# Reading an antibody interface with a zinc-dependent protease

The target is a Zn-dependent protease with an MMP-like domain: MPVRMSDDDFDGLVSDALDTIPAELTDAIDNVVILVEAHNPEAPDILGLYHGVALTSRDHDYGGFLPDTITIYREPILAMCHSREQVVHEVAVTVIHEIAHHFGIDDAWLHANGWG

The starting binder is an antibody Fv: VH: QVQLQQSGPRLVRPSQTLSLTCAISGDSIRLGLKAWSWIRQSPSRGLEWLGRTQVTLPWKNDYAVSVKSRITVNPDTSRNQFTLQLNSVTPEDTALYYCARIDRFLDEPPSVVLHYWGQGTLVTVSS VL: QSALTQPASVSGSPGQSITISCTGTSSDIGRGNYVNWYQQHPDKAPKVLLYEVSKRPSGVSSRFSGSKSGNTASLTISGLQAEDQADYHCSSINKDKKYVFGGGTKLTVL

The two are predicted to dock like this:
């Protein structure tokens, strides 16, 4: 029932998903790194997580060098998907929802534009 | 086992564009806390970092001041590779060109190191 | 003109210790800037020798050590061996987030 694939195949689908994200949304953010992990140990069912970097805790003259991150969790995404196309869609939705949640974009807007 | 494989012409005429490609195996160009750089080496100038493309959303590039008006580093996610374009070359651009991966870690302070290098491509700029 | 200054050459006999310095401005190599060292044998790409001033990757001998004080980083090679004959490069990320390299040091083992 759930789709299975290698880690390399999953990473390729994540890359495909990132290409589908509207430029209007990505232009609103600075720079964000996408990470892939198997799952979140503290919340194993979540699909993704936006993590902001606390600049004051890294005052080493390099302050502000590291970007924010969005982690995509491979295992829960694969468990709910039945095709490669569903994986691409779910990753894109996950990234968009993490950005929207962090920057206060309305869930109703996301649903109305096909990202719900 | 990450490997970086370089390709491109070894002779370029003055005023033309130098183009090199770095193909990545054993790693993804797009995911993770890393960036992808071009470095060159000549007897007179030693090692010289030219620029990098950062794996971010959106993608970000940063270039050395000395070449920033002439350089472009472009990722190609579909082929898992990145390119160097250096416009309007002169004989002073003759050098051994390397691509390399910049590793960035969330340690404090962050580690920024060039662990993986391509094999090098000697490019001669000459009439 | 390299942003970081290294001696052009150093030499030593087997078994001796040698030190290679790497100096620059506060912006290029000052407080909080990490320093990396690369070893380069002829016709080979540089290889990471030390990172984060003093850390050794797996497979690098404890004969290689690093330190940093003020605007100067140092690489020390103890128990010098013939295979240590190579070029050595220091690097840093400066405050403008640019990579900077030293001019390189040729080590000759006598």
């Amino acid at each position: 029932m759930p789709v299975r694939m290698s880690d390399d195949d999953f990473d390729g689908l994540v890359s495909d998903a990132l290409d589908t994200i509207p430029a209007e949304l990505t232009d609103a953010i600075d720079n964000v790194v996408i990470l892939v992990e198997a799952h979140n140990p503290e919340a194993p069912d979540i699909l993704g997580l936006y993590h902001g970097v606390a600049l004051t805790s890294r005052d080493h003259d390099y302050g502000g060098f590291l970007p924010d991150t969005i982690t995509i969790y491979r295992e829960p995404i694969l468990a709910m998907c039945h095709s490669r196309e569903q994986v691409v869609h779910e990753v894109a939705v996950t990234v968009i929802h993490e950005i929207a949640h962090h920057f206060g974009i309305d869930d109703a807007w996301l649903h109305a534009n096909g990202w719900g | 086992q990450v490997q970086l494989q370089q390709s491109g012409p070894r002779l370029v005429r003055p005023s033309q564009t130098l183009s090199l490609t770095c193909a990545i195996s054993g790693d993804s160009i797009r995911l993770g806390l890393k960036a992808w750089s071009w470095i060159r080496q000549s007897p007179s100038r030693g090692l010289e970092w030219l620029g990098r493309t950062q794996v971010t959303l959106p993608w970000k590039n940063d270039y050395a001041v000395s070449v920033k008006s002439r350089i472009t580093v472009n990722p190609d996610t579909s082929r898992n590779q990145f390119t160097l374009q250096l416009n309007s070359v002169t004989p002073e651009d003759t050098a051994l060109y390397y691509c390399a991966r910049i590793d960035r870690f969330l340690d404090e302070p962050p580690s920024v190191v060039l662990h993986y290098w391509g094999q090098g491509t000697l490019v001669t700029v000459s009439s | 003109q390299s942003a970081l200054t290294q001696p052009a050459s150093v030499s030593g006999s087997p078994g001796q210790s040698i030190t290679i310095s790497c100096t620059g401005t506060s912006s290029d190599i000052g407080r909080g800037n990490y320093v990396n060292w690369y070893q380069q044998h002829p016709d080979k790409a540089p290889k990471v020798l030390l990172y984060e001033v003093s850390k050794r990757p797996s497979g690098v001998s404890s004969r290689f050590s690093g330190s940093k004080s003020g605007n100067t980083a140092s690489l020390t090679i103890s128990g010098l061996q013939a295979e240590d004959q190579a070029d050595y490069h220091c690097s840093s990320i400066n405050k403008d987030k640019k990579y900077v390299f030293g001019g390189g040091t040729k080590l000759t083992v006598l």

The site spans a target helix bearing Asp11, Ser15, Leu18 and Asp19, a strand running through Val32, Val33 and Ile34, and a loop presenting Phe65, Leu66 and Pro67. Binder residues are marked VH or VL, and all others belong to the target. Numbering is sequential along each chain and follows no antibody scheme.

All structures and binding effects here are computed, not measured. Each design is compared with the reference, the best design up to that point.

## The helix and the Phe65 loop

How would VH valine 55 to arginine, together with VL glycine 32 to tyrosine, change engagement with the target? The pair is predicted to strengthen it, and both mutations enter the reference. VH Val55 has no steady contact, whereas the arginine hydrogen-bonds to the side chain and backbone of Ser15, lies against Leu18 and forms a salt bridge with Asp19. VH Arg30 gives up its own Ser15 hydrogen bonds and Leu18 contact, and now touches Gly12. Neither residue at VL 32 makes a lasting contact, so the arginine is the likelier cause, though this design cannot separate the two.

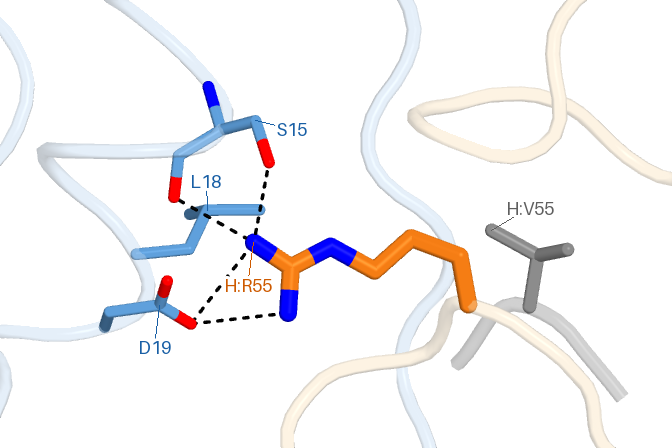
VH valine 55 to arginine, with the old side chain in gray, the new one in orange, and target Ser15, Leu18 and Asp19 in blue. Each close-up shows one of several predicted models, with close polar atoms joined by dashes; some don't hold up in repeat predictions, and the text doesn't count them.

What is the binding outcome of VH arginine 104 to tyrosine? A predicted improvement, which is carried forward. In the reference, the arginine only grazes Leu66 and Pro67. The tyrosine rests against Phe65 and Pro67, and VH Leu106 gains contact with Leu66, although VH Lys60 leaves Asn31. An aromatic ring probably suits this nonpolar loop better than a charged group does.

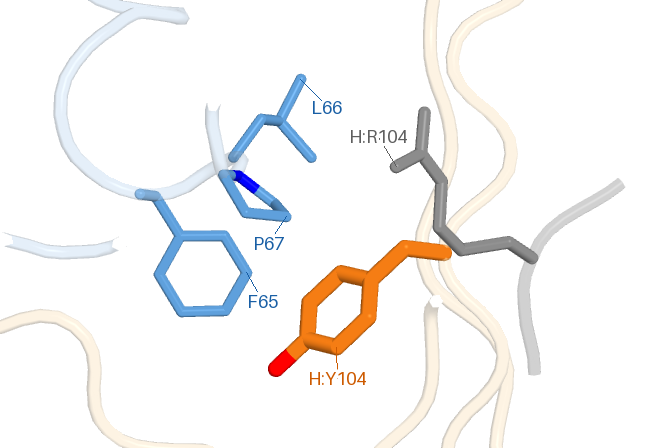
VH arginine 104 to tyrosine beside target Phe65, Leu66 and Pro67, with the old binder laid onto the new pose.

## CDR-H2 between helix and strand

What does VH arginine 55 to asparagine do to affinity? It lowers the predicted affinity, so the reference stands. Asparagine merely brushes Val32 and Val33, and the arginine's contacts with Ser15, Leu18 and Asp19 disappear. Though polar, it seems too short to reach the helix, and it has no charge to offer Asp19. New contacts from VH Leu31 and VH Gly32 to Ile34 do not make up the difference.

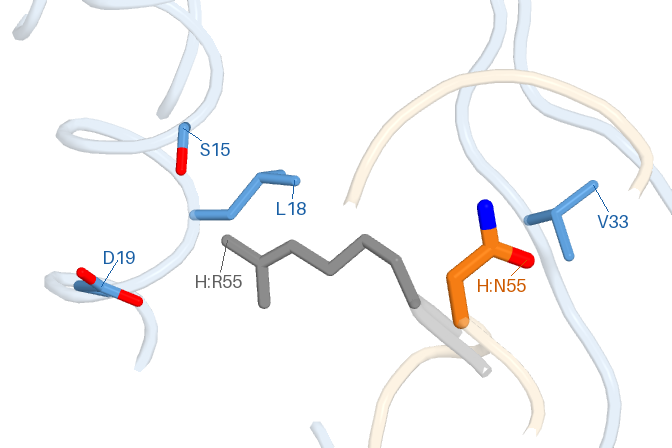
VH arginine 55 to asparagine, with target Ser15, Leu18, Asp19 and Val33.

Could VH leucine 57 to histidine give the binder a tighter hold? No, the modelled hold is far looser, and leucine stays. It nestles among Leu18, Ile21, Thr26 and Ile29 while its backbone hydrogen-bonds to that of Val32. Histidine still touches Ile21 and Ile29, meets Asp19 and bonds to the Leu18 backbone, but the Val32 pairing is lost. A polar ring appears to fit this greasy patch badly enough to disturb the main chain.

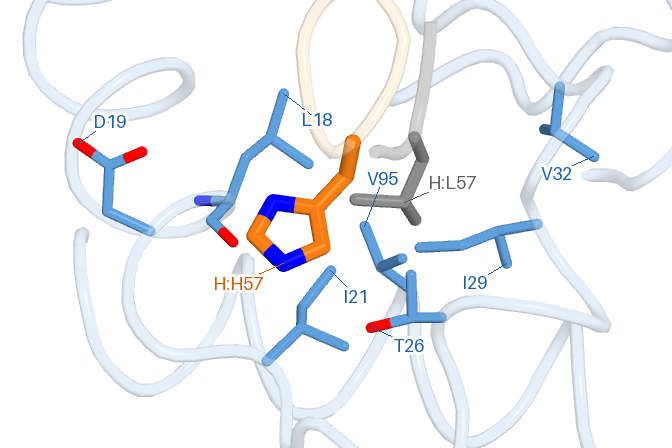
VH leucine 57 to histidine among target Leu18, Asp19, Ile21, Thr26, Ile29 and Val32.

## The light chain and CDR-H1

Might a design combining VL glutamate 52 to valine and VL lysine 97 to asparagine bind more poorly? No, similar binding is expected, and neither mutation is kept. The valine loses the glutamate's hydrogen bond to Tyr62. The asparagine loses the lysine's bond to the Gly64 backbone but stays against Phe65. These bonds may be worth little because water can replace them, though the two mutations are judged only together.

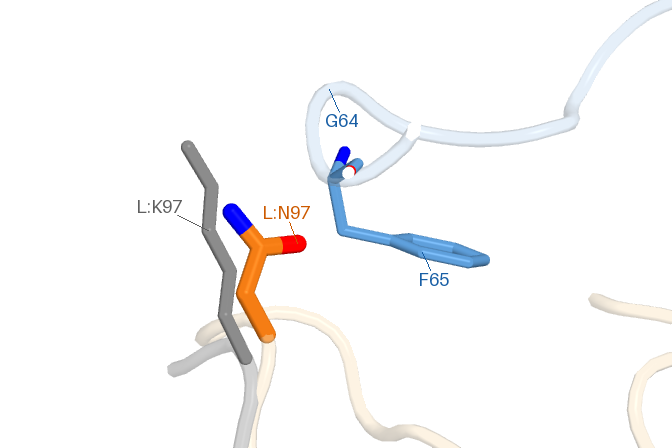
VL lysine 97 to asparagine beside target Gly64 and Phe65.

Could VH leucine 31 to asparagine cost the binder some of its grip? Yes, the predicted grip loosens greatly, and the mutation is dropped. Leucine leans on Asp11 and Val14 of the helix, while asparagine finds no stable partner. The two are similar in size, which suggests that the loss of nonpolar surface is what matters.

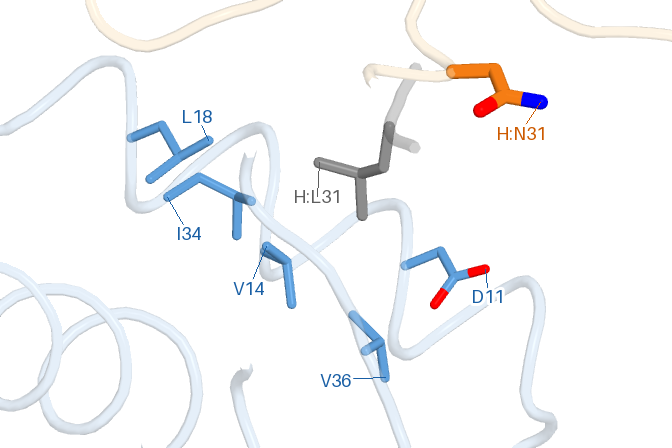
VH leucine 31 to asparagine, with target Asp11, Val14, Leu18, Ile34 and Val36.

## Around Leu66 and Pro67

How would VH leucine 106 to tyrosine change engagement? Computed engagement is about the same, so the reference keeps leucine. Leucine touches Leu66. Tyrosine also reaches Val53 and Pro67 and hydrogen-bonds to the Pro67 backbone, while VL Tyr34 gains Leu66. The contacts do not explain why this broader footprint brings no benefit.

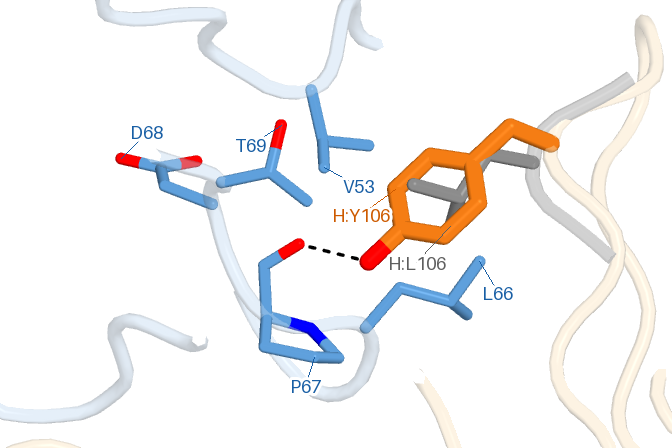
VH leucine 106 to tyrosine near target Val53, Leu66 and Pro67.

What is the outcome for binding of VH leucine 33 to lysine? A predicted reduction, leaving the reference unchanged. Leucine spans Val33 on the strand and Pro67 on the loop, and lysine trades both for Leu35. A charged tip is probably unwelcome between those nonpolar side chains.

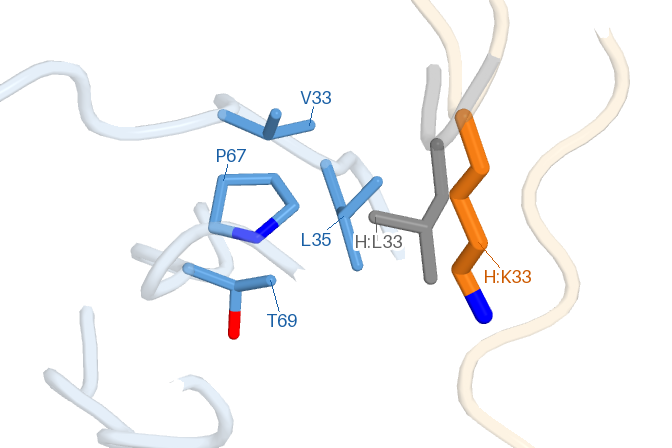
VH leucine 33 to lysine, with target Val33, Leu35, Pro67 and Thr69.

Can you tell what VH proline 110 to tryptophan does to affinity? It lowers it in the prediction, and proline stays. Proline sits against Tyr62 and Leu66, whereas tryptophan, for all its surface, holds no steady contact. The large ring may not fit, or CDR-H3 may need proline to keep its shape.

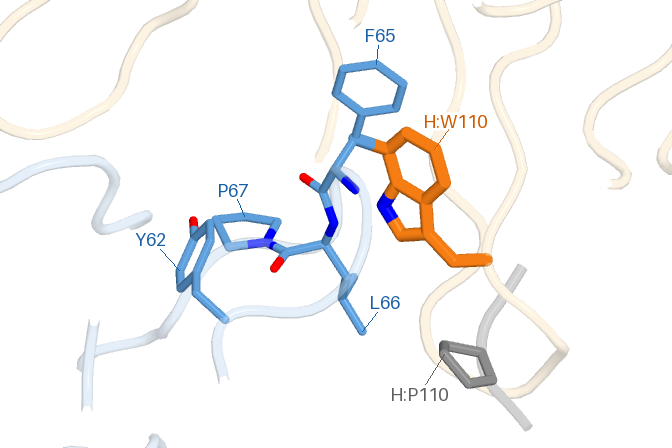
VH proline 110 to tryptophan, with target Tyr62, Phe65, Leu66 and Pro67.

Could VH proline 110 to valine tighten the hold? No, a looser hold is predicted, and this design is also set aside. Valine keeps both Tyr62 and Leu66, so the contacts do not account for the loss. With both a small and a large replacement faring worse, proline's constrained backbone is a more plausible explanation than size alone.

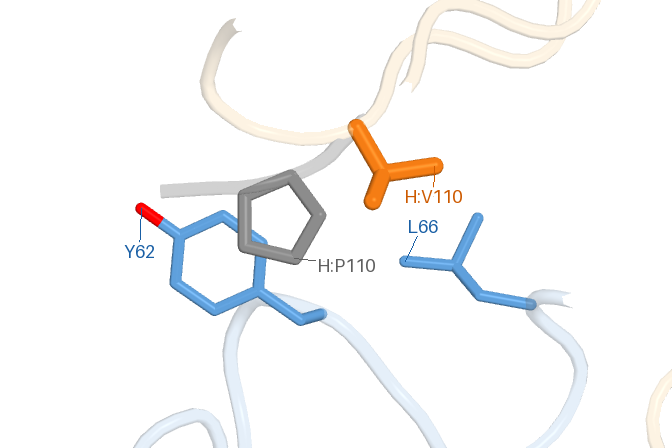
VH proline 110 to valine beside target Tyr62 and Leu66.

## The strand and its flanking helices

Might the VH proline 58 to asparagine design bind more poorly? No, it is expected to bind better, and it becomes the reference. Proline rests on Thr26, while asparagine only skims Thr26 and Asp27. Its neighbours rearrange, however: VH Gln54 gains Val33, and VH Leu57 exchanges Ile21 for Val32 and Ile34. Meanwhile VH Leu33 leaves Val33 and VH Thr56 leaves Val32. Removing this proline may let CDR-H2 settle more comfortably along the strand.

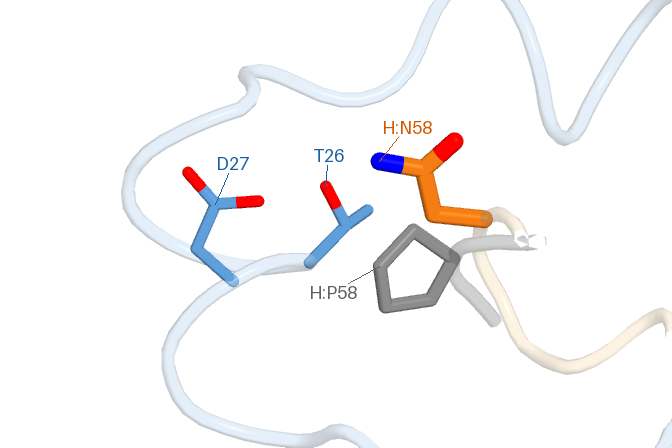
VH proline 58 to asparagine near target Thr26 and Asp27.

In this new reference, could VH leucine 31 to asparagine cost some grip? Yes, the modelled grip loosens again, though less severely, and leucine is retained. Here it touches Asp11, Val14 and Ile34, and asparagine keeps none of them. VH Arg30 also loses a salt bridge to Asp8. A loss in both backgrounds supports a need for nonpolar packing at this position.

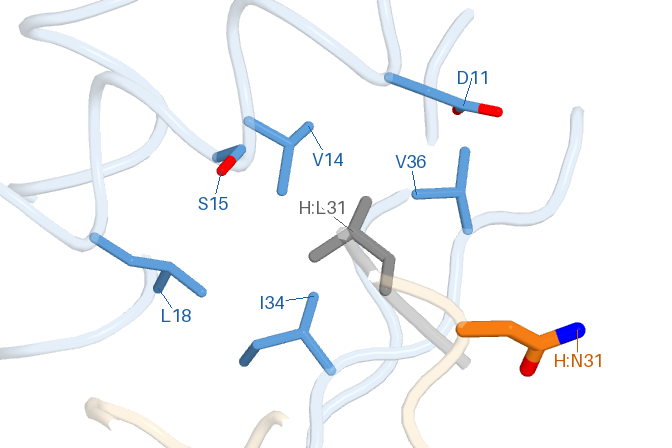
VH leucine 31 to asparagine, with target Asp11, Val14, Ser15 and Ile34.

## Phe65 and the Ser15 face of the helix

How would VL lysine 97 to serine change engagement? It leaves predicted engagement essentially unchanged and is not adopted. Both side chains touch Phe65. As the earlier design with asparagine here also suggests, neither lysine's length nor its charge seems necessary.

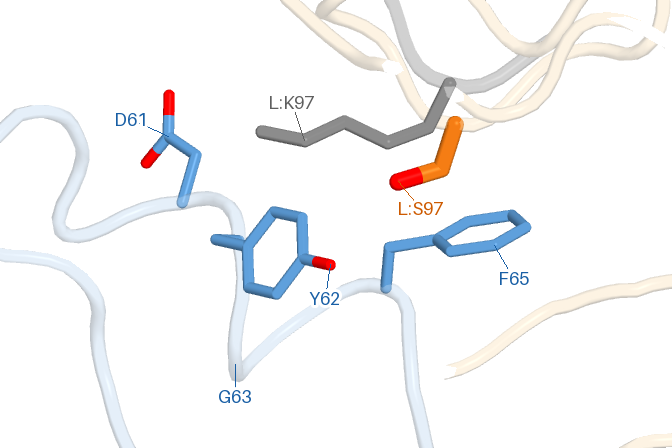
VL lysine 97 to serine, with target Asp61, Tyr62, Gly63 and Phe65.

What is the binding outcome of VH arginine 55 to leucine? A large predicted reduction, so arginine stays. Leucine scarcely reaches Val33 and abandons Ser15, Leu18 and Asp19. The salt bridge from VH Arg30 to Asp8 goes too, and a new hydrogen bond from VH Asn58 to Asp27 does not compensate. Valine, asparagine and leucine all miss the helix, suggesting that arginine's advantage is reach combined with a charged, hydrogen-bonding tip.

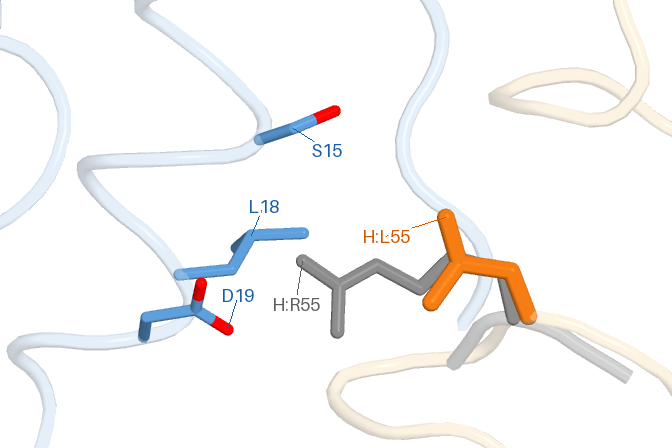
VH arginine 55 to leucine, with target Ser15, Leu18 and Asp19.

## The whole interface

The best design of the series is predicted to bind far better than the start. It carries VH valine 55 to arginine, VH proline 58 to asparagine, VH arginine 104 to tyrosine and VL glycine 32 to tyrosine, the last of which is never tested alone.

Its sequence is: VH: QVQLQQSGPRLVRPSQTLSLTCAISGDSIRLGLKAWSWIRQSPSRGLEWLGRTQRTLNWKNDYAVSVKSRITVNPDTSRNQFTLQLNSVTPEDTALYYCARIDYFLDEPPSVVLHYWGQGTLVTVSS VL: QSALTQPASVSGSPGQSITISCTGTSSDIGRYNYVNWYQQHPDKAPKVLLYEVSKRPSGVSSRFSGSKSGNTASLTISGLQAEDQADYHCSSINKDKKYVFGGGTKLTVL

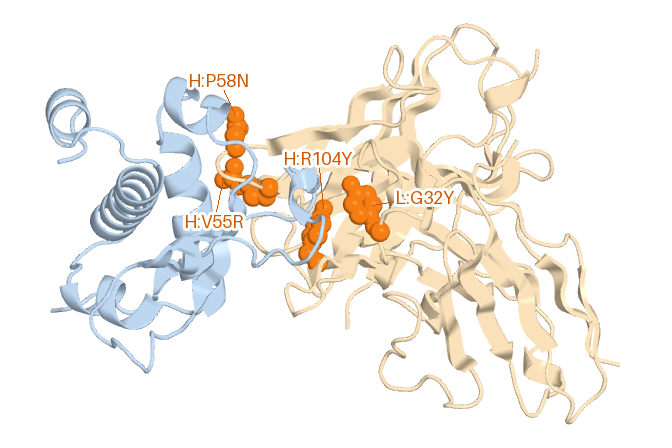
The final complex, with the target in pale blue, the binder in pale orange and the side chains that differ from the start as orange spheres.

What, then, does this target want? The predictions favor an interface carried by VH: arginine at VH 55 to reach Ser15 and Asp19, leucine at VH 31 against Val14 and Ile34, and leucine at VH 57 beside Ile29 with its backbone paired to Val32. At the Phe65 loop, they favor tyrosine at VH 104, leucine at VH 33 and proline at VH 110. At VH 58, by contrast, they prefer asparagine to proline.

VL 97 and VH 106 tolerate the changes tried, and extra contacts alone do not ensure better predicted binding. The changes to avoid are shorter, neutral side chains at VH 55, polar or charged ones at VH 31, VH 33 and VH 57, and the loss of proline at VH 110.